Scientist: This site on the EthD domain-containing protein from Sphingobium mixes exposed nonpolar surface with acidic and basic side chains. How can a 91-residue minibinder cover the first while accommodating the charges?

The target sequence is MFKIMTLMKRKSGTSMQQLIDYYENTHSALGLKVWKEIGKAPKRYVRRYFRPMTFGTEQEDMGEAPEMPFDVAMELWFDSREDCEEFFRLGSAPPNGDLFAEDERRFLERDRSLMVVLEEHETDLSA

The starting binder is MKMKKIKAYVYLSKGGGNYEEKELEFEVEEFDEKAALEIKDKILEKFPEYKNLRRVDLYSGILPYQLKIYNDKEDSEFPEVAIFLKLLKEN

Colleague: All structures and binding effects here are computed estimates, untested by experiment.

Scientist: The binder's loop residue E77 forms a salt bridge with target R105. What does E77→R do?

Colleague: The modelled interface improves, and this becomes the working design. R77 pairs with target E102 instead, which may be the better-placed partner.

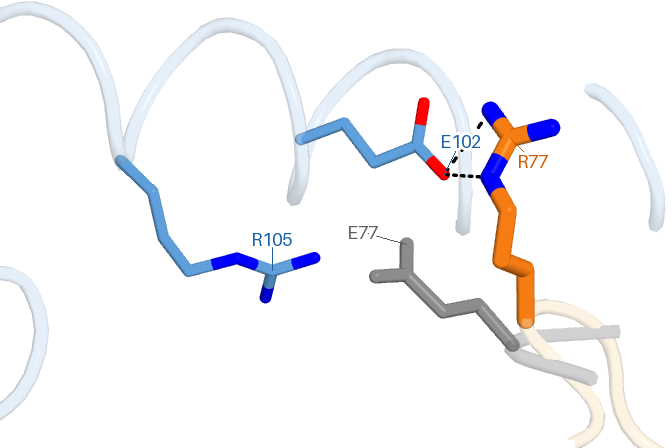
E77→R near target E102 and R105, with the old side chain gray, the new one orange and target residues blue. Here and below, any dashes link polar atoms that lie close in one sampled model; the discussion ignores those that don't recur across predictions.

Scientist: On the binder's strands, Q66 grazes target S92, while F84 lies against R89, S92 and A93. What about Q66→D/F84→L?

Colleague: The pair is less likely to bind, by the model. D66 still only grazes S92, and L84 loses it. Thinner packing may matter, though either substitution could be responsible.

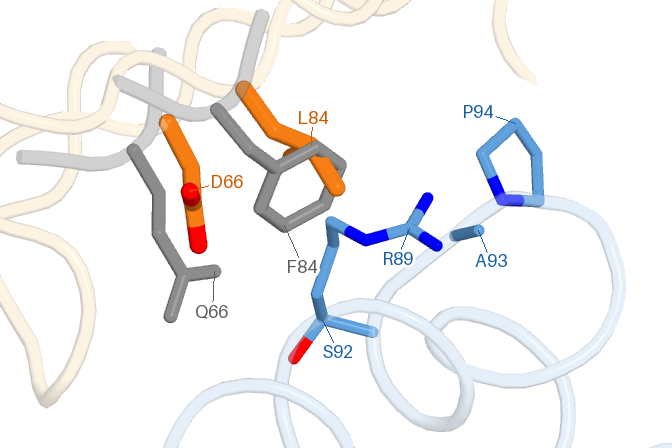
Q66→D/F84→L near target R89, S92, A93 and P94.

Scientist: Loop residue L63 rests on target E85 and R89. And L63→Q?

Colleague: The modelled interface deteriorates. Q63 keeps E85 but loses R89, whose hydrocarbon stem probably suits leucine better than a polar amide.

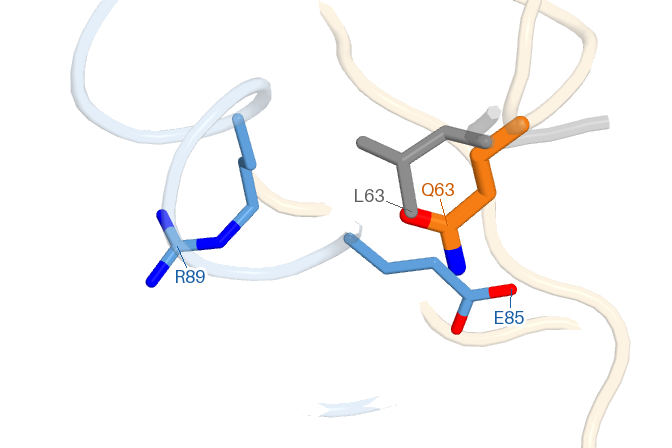
L63→Q near target E85 and R89.

Scientist: Back to F84, against target R89, S92 and A93. How does F84→I fare?

Colleague: It is more likely to bind, by the model, and joins the working design. I84 touches the same three residues, so contacts don't explain the gain. Isoleucine's preference for strands might contribute.

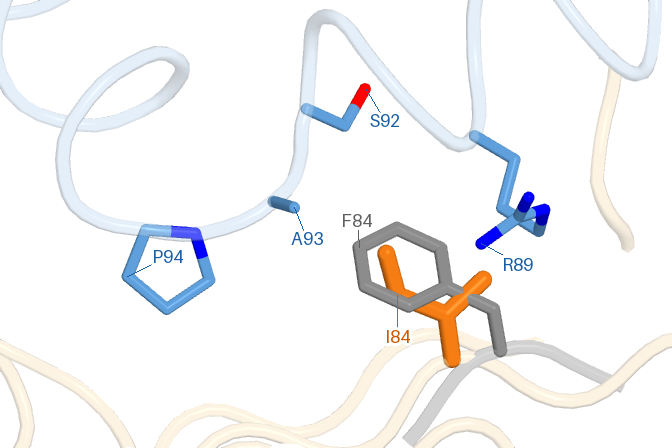
F84→I near target R89, S92, A93 and P94.

Scientist: K68, on a binder strand, makes a salt bridge to target D98. What follows from K68→A?

Colleague: The modelled interface is essentially unchanged, and the working design keeps lysine. A68 has no lasting contact, but a new bridge from binder K86 to target E85 may compensate.

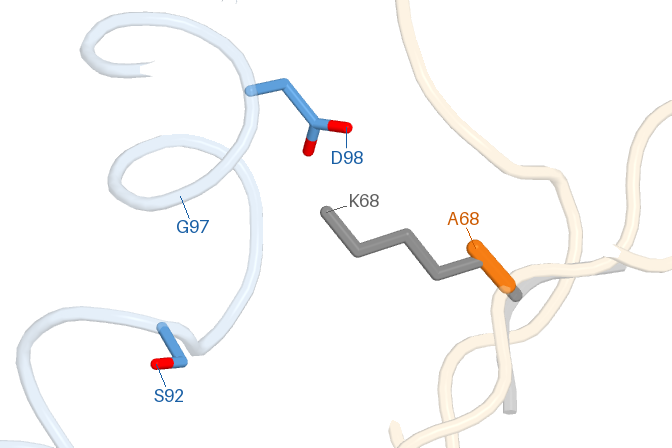
K68→A near target S92, G97 and D98.

Scientist: Strand residue Y11 hydrogen-bonds to target R89 and covers A93 and P94, while Q66 skims S92. What about Y11→D/Q66→E?

Colleague: This trial leaves the binder less likely to bind, by the model. D11 retains only P94, and E66 still skims S92. Aspartate probably cannot match tyrosine's reach, although its effect isn't isolated.

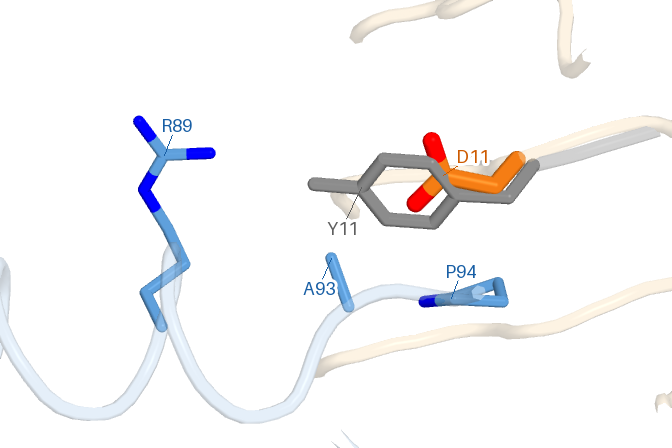
Y11→D near target R89, A93 and P94.

Scientist: Loop residue F78 covers target P95, D98 and L99, and strand residue A82 meets P94. What happens with F78→L/A82→L?

Colleague: The modelled interface deteriorates. L78 touches only D98, L82 stays on P94, and binder K68 loses its bridge. A smaller side chain at 78, a bulkier one at 82, or both may disturb the fit.

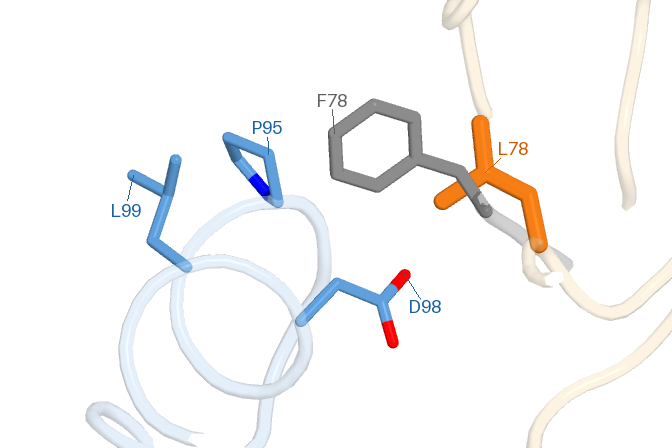
F78→L near target P95, D98 and L99.

Scientist: On neighboring binder strands, Y9 leans on target R89, and Y19 on P94 and P95. And Y9→E/Y19→R?

Colleague: That variant is far less likely to bind, by the model. No reliable binding arrangement emerges, so new contacts can't be assigned. Trading two aromatic faces for charges plausibly removes important packing.

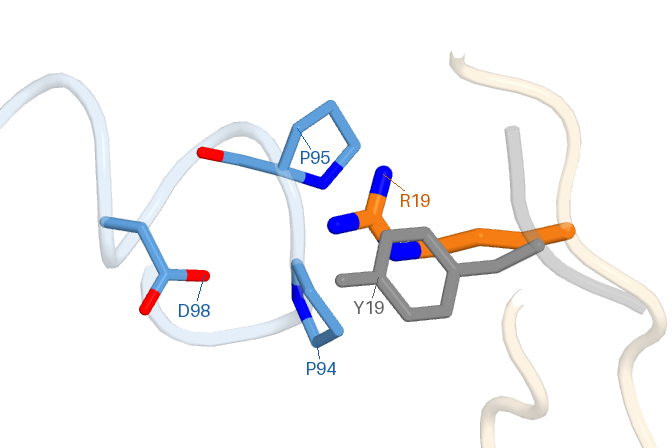
Y19→R laid onto the earlier design's pose, near target P94, P95 and D98.

Scientist: Loop residue I62 touches target C84, E85 and F88, and K68 pairs with D98. What comes of I62→V/K68→R?

Colleague: The modelled interface improves, and the working design takes both. V62 sits against target F88 and M115. R68 keeps the D98 bridge and adds a hydrogen bond to the S92 backbone, as arginine's several donors allow. Either substitution could account for the gain.

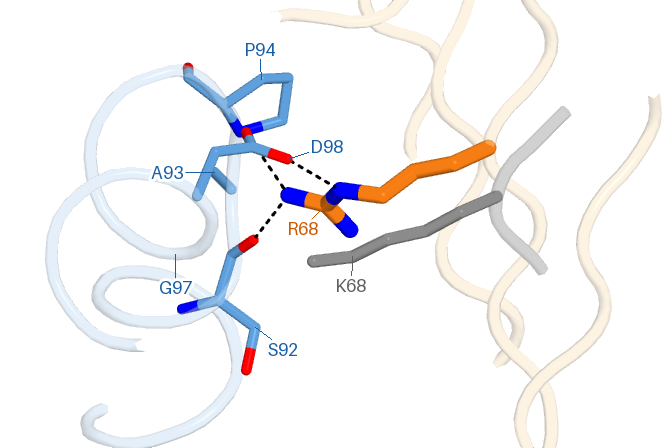
K68→R near target S92, A93, P94, G97 and D98.

Scientist: P79, in a binder loop, nestles against target P94. What does P79→Y do?

Colleague: Here the modelled interface deteriorates sharply. Y79 touches P94 and D98 and hydrogen-bonds to D98, but binder Y19 and F78 lose target P95, and R68 loses its backbone bond. Proline probably shapes the loop in a way bulky tyrosine cannot.

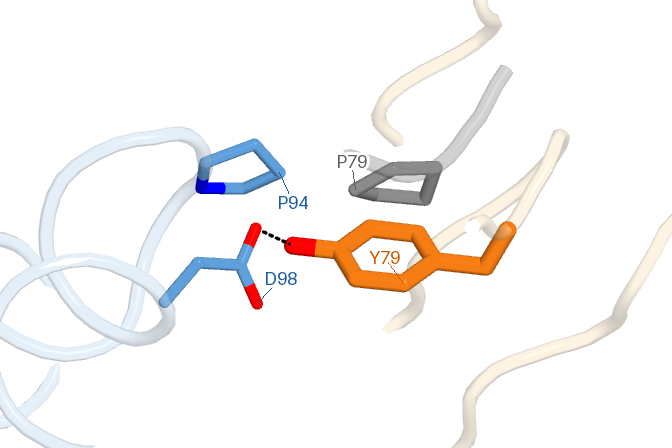
P79→Y near target P94 and D98.

Scientist: Y9 lies along target R89. What about Y9→D by itself?

Colleague: It is less likely to bind, by the model. D9 forms a salt bridge with R89, yet binder Y11 and I84 both lose hold of that arginine. Tyrosine may position R89 for these neighbors.

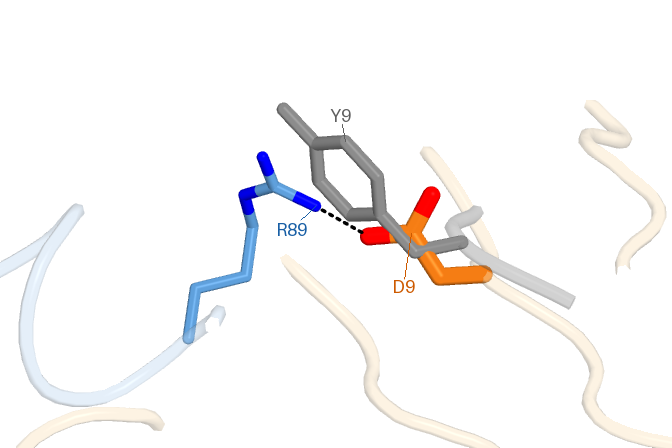
Y9→D beside target R89.

Scientist: Y9→T/K89→N changes that same tyrosine and a binder loop lysine that brushes target E82. How does it fare?

Colleague: The modelled interface deteriorates. T9 scarcely reaches target R89, binder N89 has no stable contact, and Y11 again loses its hydrogen bond. That fits a supporting role for Y9, though the second substitution may contribute.

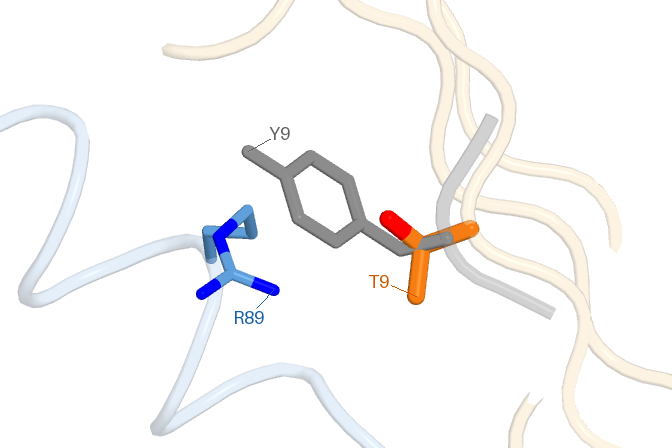
Y9→T beside target R89.

Scientist: Y19 spans target P94 and P95. And Y19→I?

Colleague: The binder becomes much less likely to bind, by the model. I19 reaches only P94, and binder P79 loses that proline. Aromatic faces stack well on proline rings, so being nonpolar is probably not enough here.

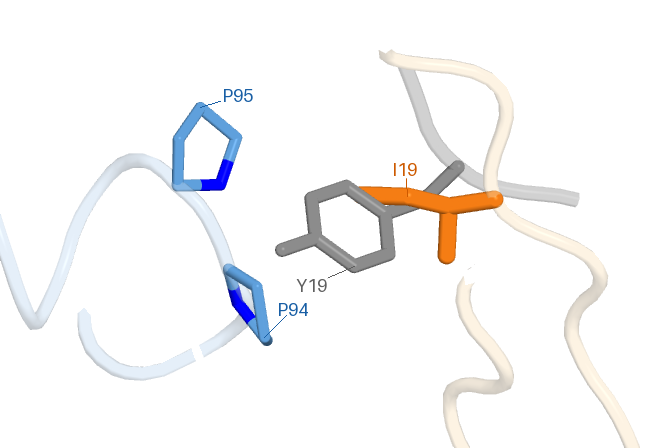
Y19→I near target P94 and P95.

Scientist: Strand residue Y70 just brushes target D98, while F78 covers P95, D98 and L99. What about Y70→Q/F78→L?

Colleague: The modelled interface deteriorates. Q70 makes no persistent contact, and L78 misses L99. Both trials with L78 lose L99, suggesting that phenylalanine's reach matters, but neither isolates it.

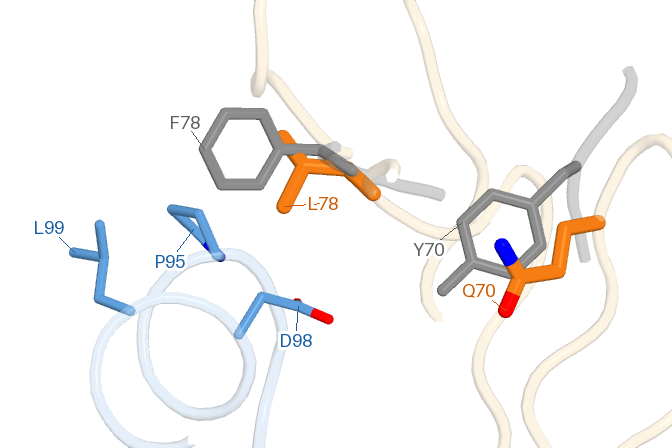
Y70→Q/F78→L near target P95, D98 and L99.

Scientist: Loop residue G17 hardly touches target P95, and Q66 skims S92. What does G17→M/Q66→Y give?

Colleague: It is about as likely to bind, by the model, so the working design stands. M17 reaches P95 and L99, and Y66 rests on S92. Binder L63 loses target F88, which may offset the added packing.

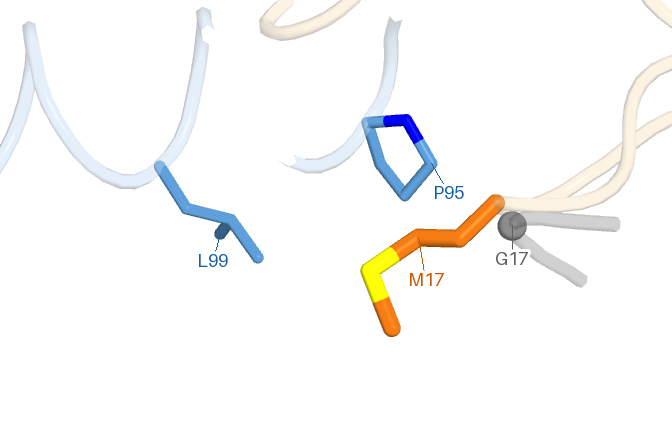
G17→M near target P95 and L99.

Scientist: With Y9 against target R89 and Q66 grazing S92, what about Y9→E/Q66→N?

Colleague: The modelled interface deteriorates greatly. E9 and N66 only graze those partners. Binder Y11 and I84 lose R89, and P79 loses P94. Disrupted packing around R89 again seems likely, though N66 may share responsibility.

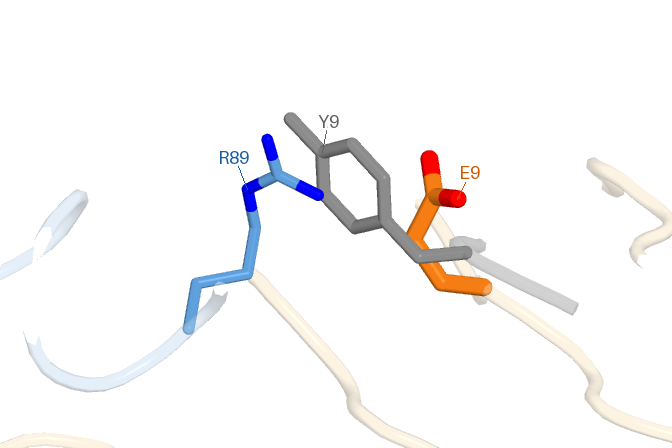
Y9→E beside target R89.

Scientist: Which design comes out best overall?

Colleague: The one carrying I62→V/K68→R/E77→R/F84→I. It is far more likely to bind than the start, by the model, and its interface is confidently predicted.

Its sequence is MKMKKIKAYVYLSKGGGNYEEKELEFEVEEFDEKAALEIKDKILEKFPEYKNLRRVDLYSGVLPYQLRIYNDKEDSRFPEVAIILKLLKEN

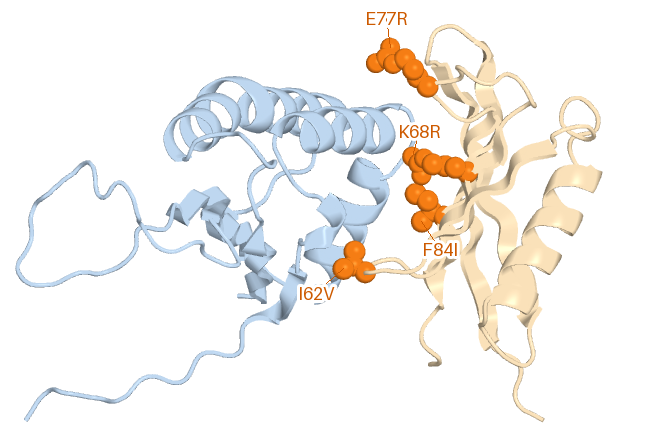
The final complex, with the target pale blue, the binder pale orange and side chains changed from the start as orange spheres.

Scientist: So what does this target want from a binder?

Colleague: The predictions favor tyrosines at binder positions 9 and 11 around target R89, supported by L63 and I84. Over the target's P94 and P95, they favor aromatic Y19 and F78, with compact P79 and A82 against P94. Nonpolar V62 meets target F88 and M115. Arginine at 77 suits target E102, while arginine at 68 bridges D98, although its separate benefit is unproven.

They disfavor shrinking those aromatics, making 63 polar, enlarging 79, or putting an acid at 9 simply because the target offers an arginine. In these models, a new salt bridge or hydrogen bond can come at the cost of the packing around it.